# Reading a nanobody interface on a DUF493 domain-containing protein

The target is a DUF493 domain-containing protein from an unclassified member of the Lentisphaerota, numbered sequentially: MDSELMQFPVQWHGRLLMHAEAADVEAAVKRIYIVLGLVDGATITPGRKSSSARYVTWQVSAVVPDLATLRQLFTMLESLPGLKMLI

The starting binder is a nanobody, also numbered sequentially, from its first residue: QVQLQESGGGLVQAGGSLRLSCAASGTISGIYAMGWYRQAPGKEREFVATINREGDIDYADSVKGRFTISRDNAKNTVYLQMNSLKPEDTAVYYCAVIERRIFYLIYWGQGTQVTVSS

This is the structural model for those sequences.
Amino acid sequence: MDSELMQFPVQWHGRLLMHAEAADVEAAVKRIYIVLGLVDGATITPGRKSSSARYVTWQVSAVVPDLATLRQLFTMLESLPGLKMLI
Amino acid sequence: QVQLQESGGGLVQAGGSLRLSCAASGTISGIYAMGWYRQAPGKEREFVATINREGDIDYADSVKGRFTISRDNAKNTVYLQMNSLKPEDTAVYYCAVIERRIFYLIYWGQGTQVTVSS
């Protein structure tokens, strides 16, 4: 079994499990990207929606230059209203 | 350090089912989430499913409705019930343990082969 650590800069991929009712998720994540200077290769895409879904997964990605920036990104993402899980 | 013991892979015909399990041991107090990723030959390892301590679950779109992840907190064991298997599910399946996001530590199992024949 292996431990895996990232080498920077890295194209980071994350998944945000959000309450379906969470408002302005795309705008909030884009604002975080701007604050942290993460505009190269930065994306956010909602997952497949279901009319009865309680949760929606947002797939997020950005080129992150170093570990300190990645930690700030996680801290800010974890503070998003309606977040259930960040992977 | 976290140790992972995976089991349950194998060969099955399309439409069939398999159940994977993975037990985590060692320094387990910091586990944030457990889950499964998979890797087919010539492709990147891709997310399949995760479950955290609170029971929140995330699935890849390609497996929703067919795969079910569950967890036995007392044993620190995660299960993946895979139903309605398709040839495109063929891959090595890796148990993943995510310990503290700050360090981005993902512990990987050795992998178990799942092969779905048409």

Every structure here is a computed model, and every effect on binding comes from a structure prediction model's own scoring of the interface; nothing was measured.

## 1. R101Y/Y104F

Two residues of the third binding loop, CDR3, change together. Binder Tyr104 packs against the target's Phe74, while binder Arg101 has no steady contact with the target. What happens when Arg101 becomes a tyrosine and Tyr104 loses only its hydroxyl?

Prediction: the variant is predicted to be harmless, and the starting design remains the running best. Phe104 still packs on Phe74, Tyr101 only grazes the target's Arg71, and the neighboring binder Leu105 now rests against the target's Glu4. A likely reading is that the aromatic ring at 104 matters more to this contact than its hydroxyl does.

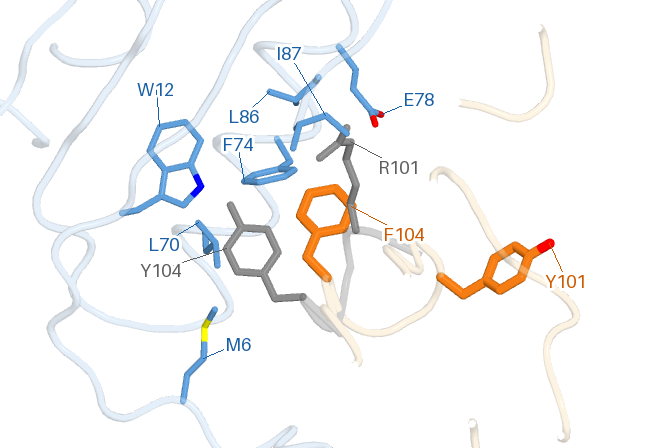
Close-up of R101Y/Y104F, with the old side chains gray, the new ones orange and the target's residues, including Leu70, Phe74 and Ile87, blue. Only one of the repeated predictions is pictured each time, with dashes for its possible hydrogen bonds; some don't hold up in repeat predictions, and the text doesn't count them.

## 2. T50I

Binder Thr50, in CDR2, packs against the target's Ile87. Isoleucine is larger and entirely nonpolar. Does more greasy surface help here?

Prediction: this replacement is predicted to be harmless, so the running best is unchanged. Ile50 keeps Ile87 and adds packing on the target's Met85. The added contact is nonpolar against nonpolar, which probably explains why it is tolerated, but it brings no predicted gain.

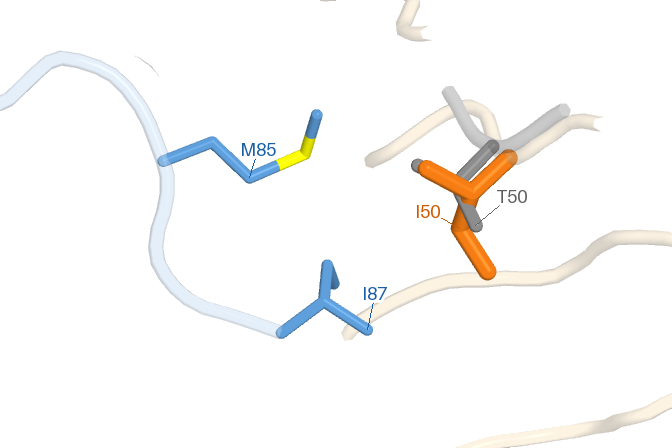
Close-up of T50I beside the target's Met85 and Ile87.

## 3. D56Y/D58F/Y59M

Three neighbors near the end of CDR2 change at once. Binder Asp56 forms a salt bridge with the target's Lys84. Binder Asp58 forms one with the target's Arg15, and also hydrogen-bonds to and packs on Thr57. Binder Tyr59 uses its backbone to hydrogen-bond with Arg15. Can two large aromatics and a methionine take over?

Prediction: the variant is predicted to be strongly harmful, and the running best stands. The model gives no dependable placement, so there are no new contacts to interpret. One inference is that removing both acids leaves two positive target residues without their partners, though the three replacements cannot be judged separately.

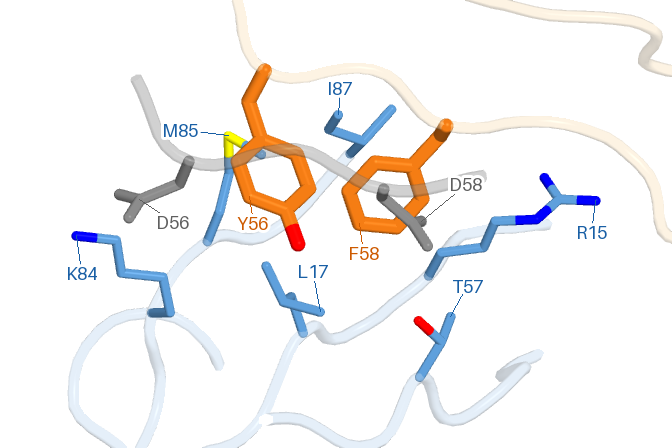
Close-up of D56Y and D58F near the target's Arg15, Thr57 and Lys84.

## 4. I57Q

Between those two acids sits binder Ile57, which only brushes the target's Leu17 and Met85. What does a polar glutamine do in its place?

Prediction: it is predicted to be harmless, and the running best does not change. Gln57 brushes the same two residues. With so little contact to begin with, the position probably has little stake in whether its side chain is greasy or polar.

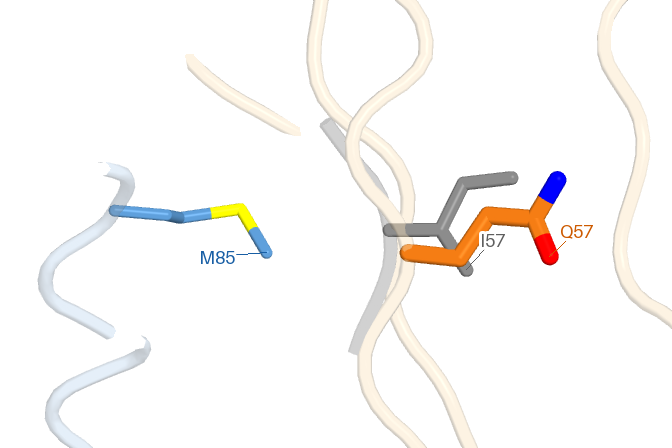
Close-up of I57Q beside the target's Met85.

## 5. T50H/I102L/Y104R

This variant spans two loops. Binder Thr50 packs on Ile87, the backbone of binder Ile102 hydrogen-bonds to the target's Arg71, and binder Tyr104 packs on Phe74. Do histidine, leucine and arginine keep these contacts?

Prediction: together they are predicted to be harmful, and the running best is kept. His50 still packs on Ile87, and binder Tyr32 gains packing on the target's Leu86. Leu102, however, only grazes Arg71, and Arg104 packs on the target's Leu70 instead of Phe74. The losses in CDR3 may explain the decline, but the trial does not show which replacement is responsible.

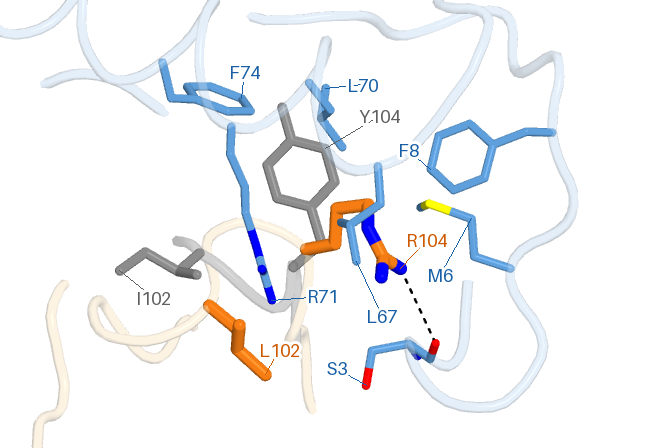
Close-up of I102L and Y104R near the target's Leu70, Arg71 and Phe74.

## 6. D58E/R101G/Y104R

Glutamate has the same charge as aspartate but a longer side chain. Here it replaces binder Asp58, the partner of Arg15 and Thr57. Arg101, still without a steady contact, becomes glycine, and Tyr104, packed on Phe74, becomes arginine. Is keeping the charge at 58 enough?

Prediction: the variant is predicted to be strongly harmful, leaving the running best in place. No reliable pose emerges, so the new contacts cannot be read. The extra length of Glu58 may fit poorly, but two other replacements came with it.

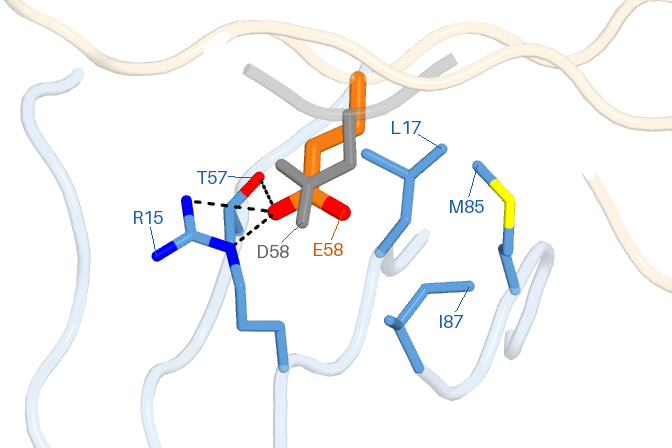
Close-up of D58E near the target's Arg15, Leu17 and Thr57.

## 7. D58E/Y104I/Y107R

The same glutamate returns in different company. Tyr104, on Phe74, becomes isoleucine, and binder Tyr107, which packs on the target's Ser3 from the end of CDR3, becomes arginine. Does the change of partners alter the result?

Prediction: this variant too is predicted to be strongly harmful, and the running best holds. Again the model settles on no trustworthy arrangement. Glu58 is common to both failures, which raises suspicion about its size without proving it: Ile104 also gives up an aromatic ring, and no variant tests D58E alone.

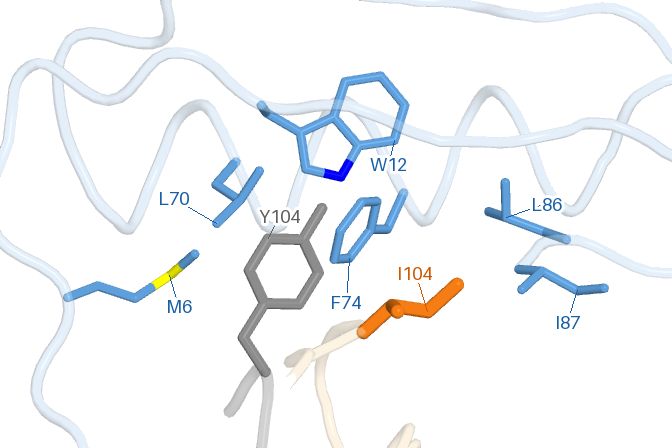
Close-up of Y104I near the target's Leu70, Phe74 and Ile87.

## 8. I102P

Now a single replacement in CDR3. Binder Ile102 meets the target through its backbone, which hydrogen-bonds to Arg71. What does proline do at a position where the backbone makes the contact?

Prediction: it is predicted to be helpful, and I102P becomes the running best. Pro102 keeps the backbone hydrogen bond to Arg71. Because the listed contact is the same before and after, the contacts do not explain the gain.

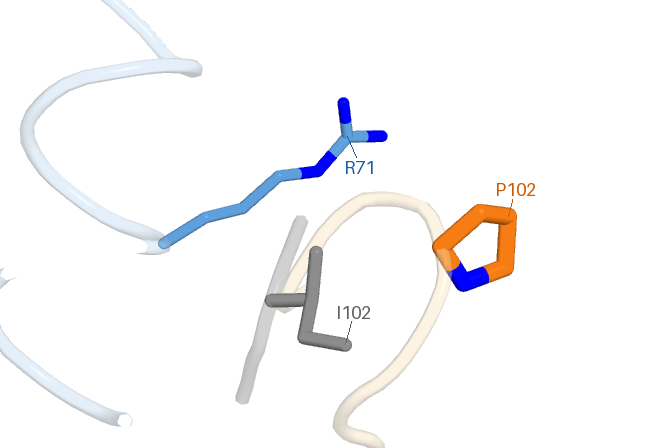
Close-up of I102P beside the target's Arg71, with the old binder laid onto the new pose.

## 9. D58M/F103Y

With Pro102 in place, binder Asp58 still has its salt bridge with Arg15 and its contacts with Thr57. Binder Phe103, in CDR3, packs on the target's Leu67. Can methionine's greasy reach replace a charge while tyrosine replaces phenylalanine?

Prediction: the pair is predicted to be harmful, and the I102P design remains the running best. Met58 packs broadly, on Arg15, Leu17, Thr57, Met85 and Ile87, but Tyr59 loses its backbone hydrogen bond to Arg15. Tyr103 moves from Leu67 to Arg71. A reasonable inference is that the added packing does not make up for the lost charge pairing in this setting.

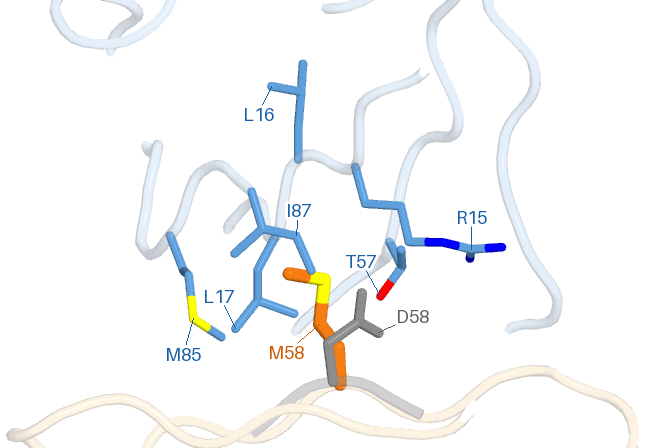
Close-up of D58M near the target's Arg15, Leu17, Thr57 and Ile87.

## 10. D56T/L105V

Binder Asp56 packs on Lys84 and Met85 and forms a salt bridge with Lys84. In CDR3, binder Leu105 packs on the target's Leu5. Threonine removes the charge at 56, and valine trims the side chain at 105. Are these small changes small in effect?

Prediction: they are predicted to be harmful together, so the running best is unchanged. Thr56 still packs on Lys84 and Met85, but the salt bridge is gone. Val105 merely skims Ser3 and Glu4, although Tyr104 gains packing on the target's Met6. The missing negative charge opposite Lys84 is a plausible cause, not an isolated one.

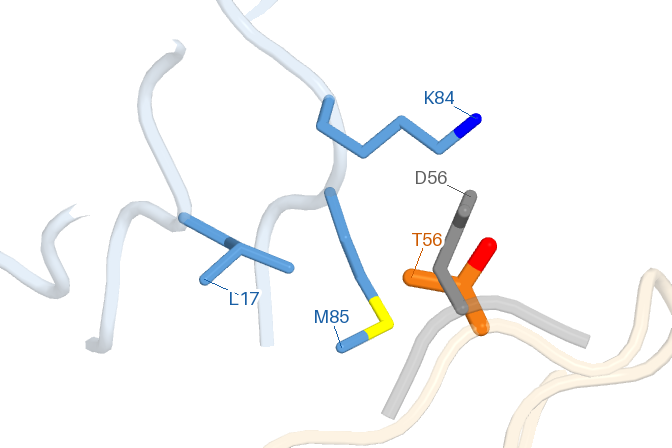
Close-up of D56T near the target's Lys84 and Met85.

## 11. R100F/P102N/L105Y

Binder Arg100 is busy: it packs on Phe74, forms a salt bridge with the target's Glu78, and hydrogen-bonds through its side chain to the backbone of Leu86. Pro102 holds Arg71 through its backbone, and Leu105 packs on Leu5. What follows if these become phenylalanine, asparagine and tyrosine?

Prediction: the variant is predicted to be strongly harmful, and the running best stays. The model offers no firm placement. Phe100 could still stack its ring on something greasy, but it has no charge for Glu78, which may be part of the trouble.

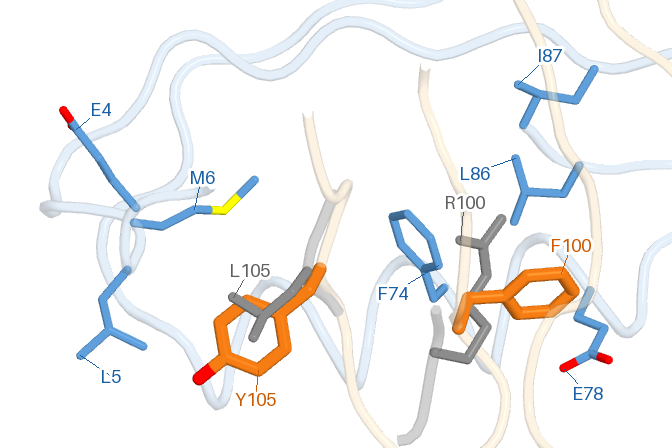
Close-up of R100F and L105Y near the target's Leu5, Phe74, Glu78 and Leu86.

## 12. I57T/D58M/Y104R

Met58 comes back, again replacing the partner of Arg15 and Thr57. Ile57, which just touches Leu17 and Met85, becomes threonine. Tyr104, now packed on Leu70, Arg71 and Phe74, becomes arginine. Is the outcome the same as with the earlier Met58?

Prediction: this time the variant is predicted to be harmless, and the running best is retained. Met58 again packs widely and Tyr59 again loses its hydrogen bond. Arg104 packs on Phe74 and Ile87, pairs with Glu78, and hydrogen-bonds to the backbone of Leu86, while Arg100 gives up those last two roles. Binder Phe47, Pro102 and Phe103 gain packing on Ile87, Arg71 and Phe74 respectively. The gains and losses may balance, but the trial cannot separate them.

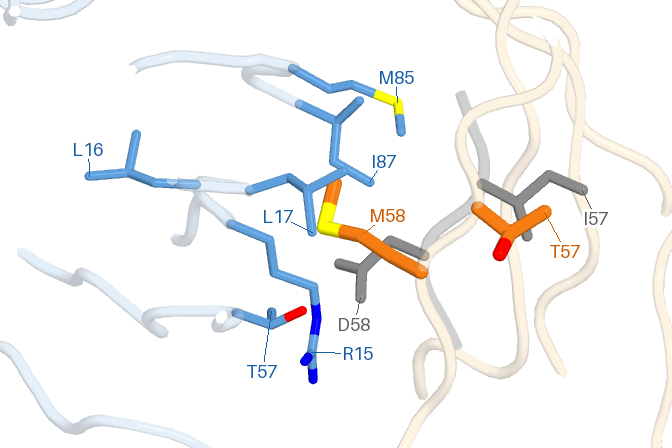
Close-up of I57T and D58M near the target's Arg15, Leu17, Thr57 and Met85.

## 13. T50W/N52W

Two CDR2 residues sit over a greasy strand: binder Thr50 on Ile87 and binder Asn52 on Met85. Would two tryptophans cover it better?

Prediction: they are predicted to be strongly harmful, and the running best remains. No convincing pose results. Since isoleucine was tolerated at 50, greasiness alone is unlikely to be the problem; the bulk of two large rings is a more likely one.

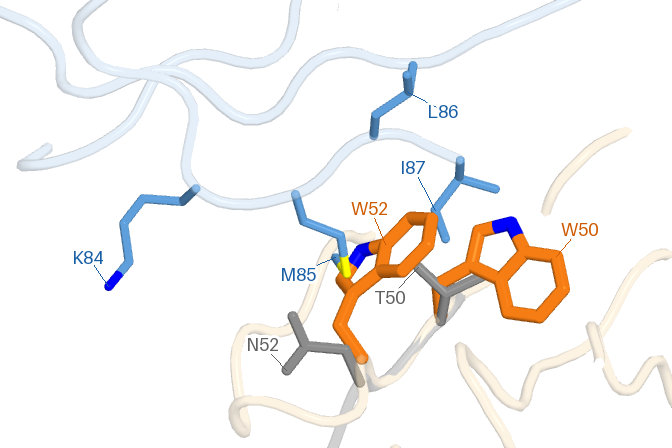
Close-up of T50W and N52W near the target's Met85 and Ile87, with the variant laid onto the earlier design's pose.

## 14. I57T/F103Y/Y104R

Thr57 and Arg104 appear again, now beside Tyr103. The residues they replace are Ile57, which skims Leu17 and Met85; Phe103, on Leu67; and Tyr104, on Leu70, Arg71 and Phe74. What does the trio do while Asp58 stays in place?

Prediction: it is predicted to be harmless, with no change to the running best. Thr57 touches the target as lightly as before. Tyr103 spreads over Met6, Leu67, Leu70, Arg71 and Phe74. Arg104 packs on Phe74 and Ile87 and hydrogen-bonds to the backbones of His13 and Ile87, while Arg100 loses its hydrogen bond to Leu86. The wider aromatic contact may be offset by that loss.

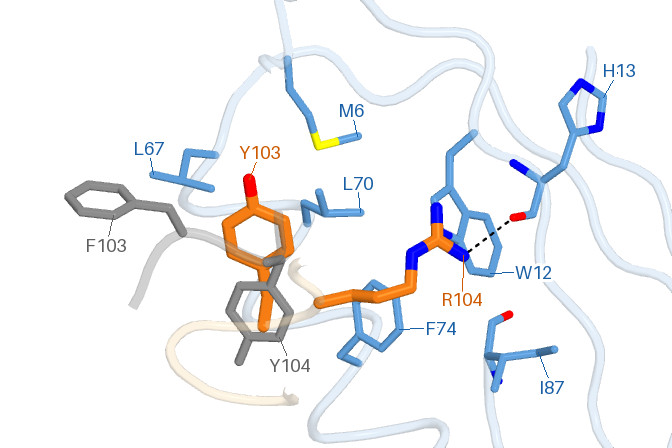
Close-up of F103Y and Y104R near the target's Met6, Leu67, Leu70 and Phe74.

## 15. Y32L/N52R

Binder Tyr32, in CDR1, packs on Met85, Leu86 and Ile87, and its side chain hydrogen-bonds to the backbone of Leu86. Asn52 packs on Met85. Can leucine and arginine serve instead?

Prediction: the pair is predicted to be strongly harmful, and the running best is untouched. The modelled placement is too uncertain to interpret. Leucine is greasy but has neither the ring nor the polar group of tyrosine, which may matter here; Arg52 could also contribute.

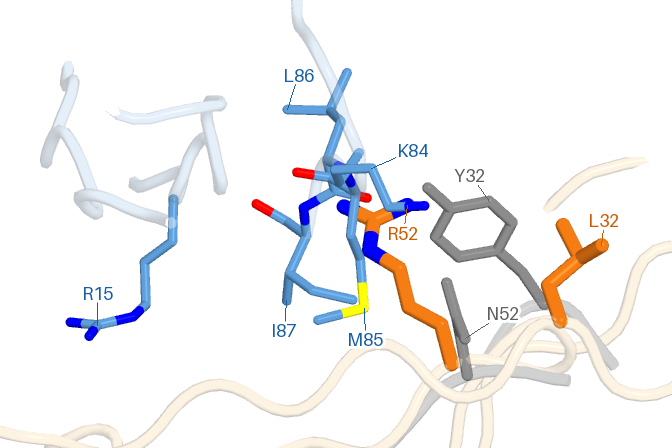
Close-up of Y32L and N52R near the target's Met85, Leu86 and Ile87, with the variant laid onto the earlier design's pose.

## 16. Y104R

Arginine at 104 has so far arrived only in company. Alone, it replaces a tyrosine that packs on Leu70, Arg71 and Phe74. What is its own effect?

Prediction: by itself it is predicted to be harmless, and the I102P design is still the running best. Arg104 packs on Phe74 and Ile87 and hydrogen-bonds to the backbone of His13. Phe103 gains Leu70, but Arg100 loses its hydrogen bond to Leu86. Arginine probably succeeds here by pairing a long greasy stem with a polar end, trading contacts more than adding them.

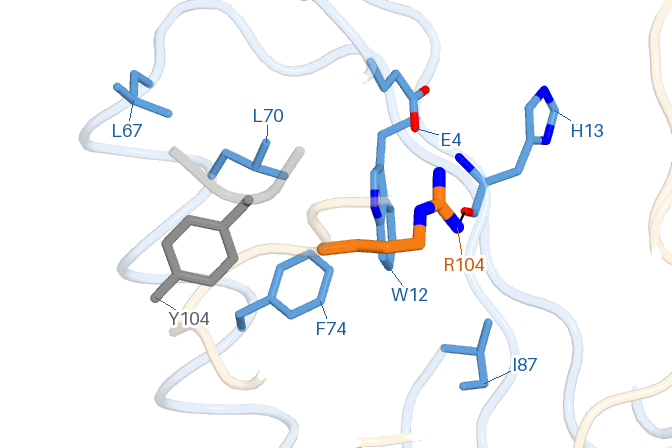
Close-up of Y104R near the target's His13, Leu70, Phe74 and Ile87.

## 17. R101G/F103Y

Arg101 still has no steady contact, and Phe103 packs on Leu67. Glycine removes the first side chain, and tyrosine adds a hydroxyl to the second. Does either loss or gain register?

Prediction: the pair is predicted to be helpful and becomes the running best, carrying Pro102 with it. Gly101 still makes no steady contact, while Tyr103 packs on both Leu5 and Leu67. The broader aromatic packing is a likely contributor, but glycine's share is unknown.

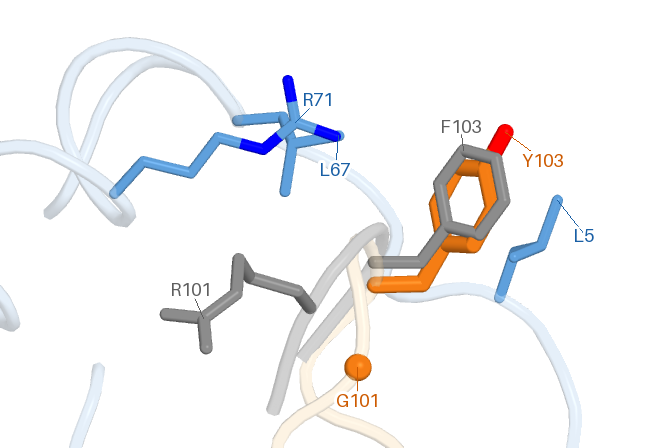
Close-up of R101G and F103Y near the target's Leu5, Leu67 and Arg71.

## 18. Y59G/Y104R/L105I

Tyr59 contributes a backbone hydrogen bond to Arg15, Tyr104 packs on Leu70, Arg71 and Phe74, and Leu105 only skims Ser3 and Glu4. What if they become glycine, arginine and isoleucine on the new background?

Prediction: the variant is predicted to be helpful, and it becomes the running best. Gly59 just grazes Arg15, and Ile105 has no steady contact. Arg104 packs on Phe74 and Ile87, pairs with Glu78 and hydrogen-bonds to the backbone of Leu86, all as Arg100 gives up its own contacts with Phe74, Glu78 and Leu86. Pro102 now packs on Arg71, and Tyr103 adds Met6 and Leu70. Arg104's charge pairing alongside a broader Tyr103 contact may explain the gain, though the three replacements are not separated.

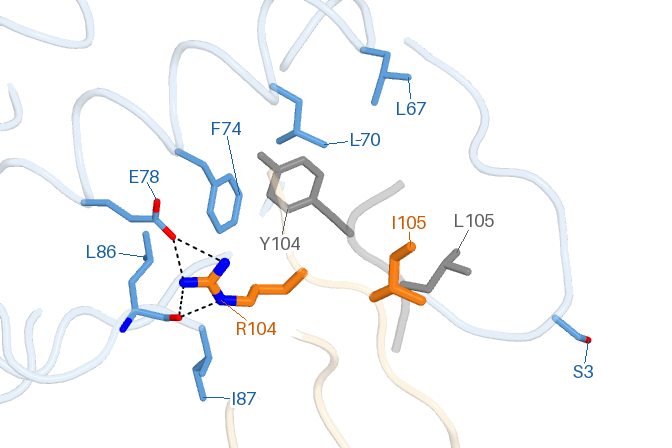
Close-up of Y104R and L105I near the target's Leu70, Phe74, Glu78 and Leu86.

## 19. P102I/R104Y/I106K

Two positions return to their original residues. Pro102, packed on Arg71, becomes isoleucine, and Arg104, with its contacts to Phe74, Glu78, Leu86 and Ile87, becomes tyrosine. Binder Ile106, which lightly touches Met1 and Asp2, becomes lysine. Does the interface hold?

Prediction: the variant is predicted to be harmful, and the previous variant stays the running best. Ile102 has no steady contact. Tyr104 packs on Leu67, Leu70, Arg71 and Phe74 and hydrogen-bonds to Arg71, and Tyr103 turns toward Glu78, losing Met6. Asp58 gains packing on Ile87, but Tyr32 loses its packing on Leu86 and Ile87. Lys106 still touches only lightly. Tyrosine cannot supply Arg104's charge to Glu78, which may be one cause among several.

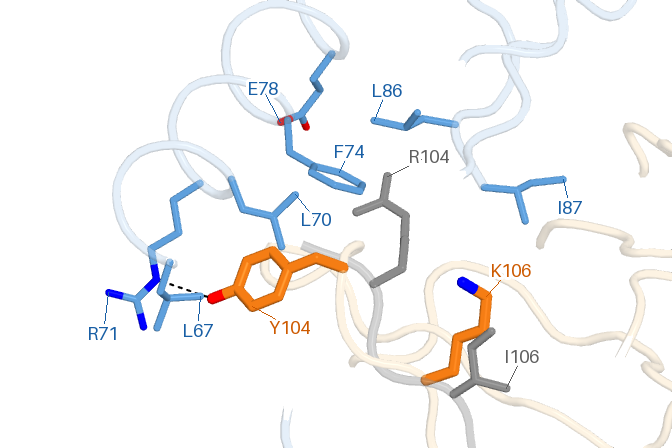
Close-up of R104Y and I106K near the target's Leu70, Arg71, Phe74 and Glu78.

## The design that results

The best design overall is the Y59G/Y104R/L105I variant, which also carries I102P and R101G/F103Y. Its predicted improvement over the starting nanobody is large: QVQLQESGGGLVQAGGSLRLSCAASGTISGIYAMGWYRQAPGKEREFVATINREGDIDGADSVKGRFTISRDNAKNTVYLQMNSLKPEDTAVYYCAVIERGPYRIIYWGQGTQVTVSS

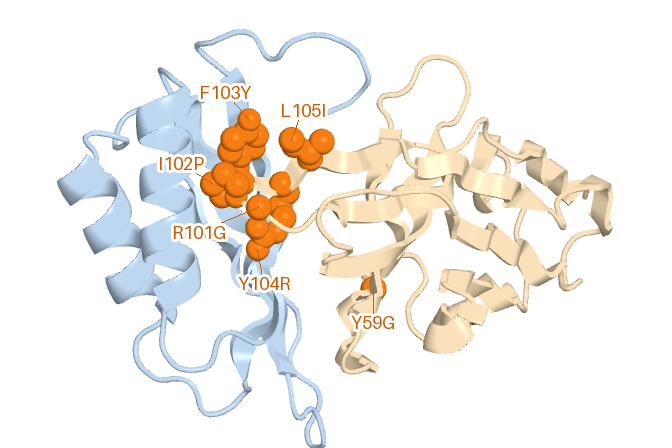
The whole final complex, with the target pale blue, the binder pale orange and the side chains that differ from the start shown as orange spheres.

## What this target wants from a binder

The predictions favor a binder that covers the greasy strand at Met85, Leu86 and Ile87 while answering the charges around it. In CDR1, they favor keeping Tyr32, which offers both a ring and a polar group; its only replacement, leucine, failed alongside N52R. In CDR2, position 50 accepts threonine or isoleucine, and the paired tryptophans at 50 and 52 argue against crowding this area.

Acids suit the positive residues nearby. Asp56 faces Lys84, and losing it coincides with harm each time, though never alone; in the final model it packs on Lys84 without a listed salt bridge. Asp58 pairs with Arg15. Glutamate there appears only in strongly harmful variants, while methionine is harmful in one combination and harmless in another, so aspartate is the safer choice, not a proven necessity. Position 57 tolerates polar residues, and Tyr59 can be given up in at least one favorable combination.

In CDR3, proline at 102 has the clearest support, because it helps alone. Tyrosine at 103 can spread over Leu67, Leu70 and Phe74, but its effect depends on its companions. Near Glu78, the predictions favor an arginine, supplied from position 100 or 104. Y104R alone is merely harmless, so its value seems to depend on its surroundings. Positions 101 and 105 touch the target little in the final model and look like places for modest changes.

Binder Phe47, Ile98 and Trp108 also contact the target in the final model, but no variant tests them, so keeping them is the cautious choice. What to avoid, on these predictions, is removing several charged partners at once, or adding bulk where a small side chain already fits.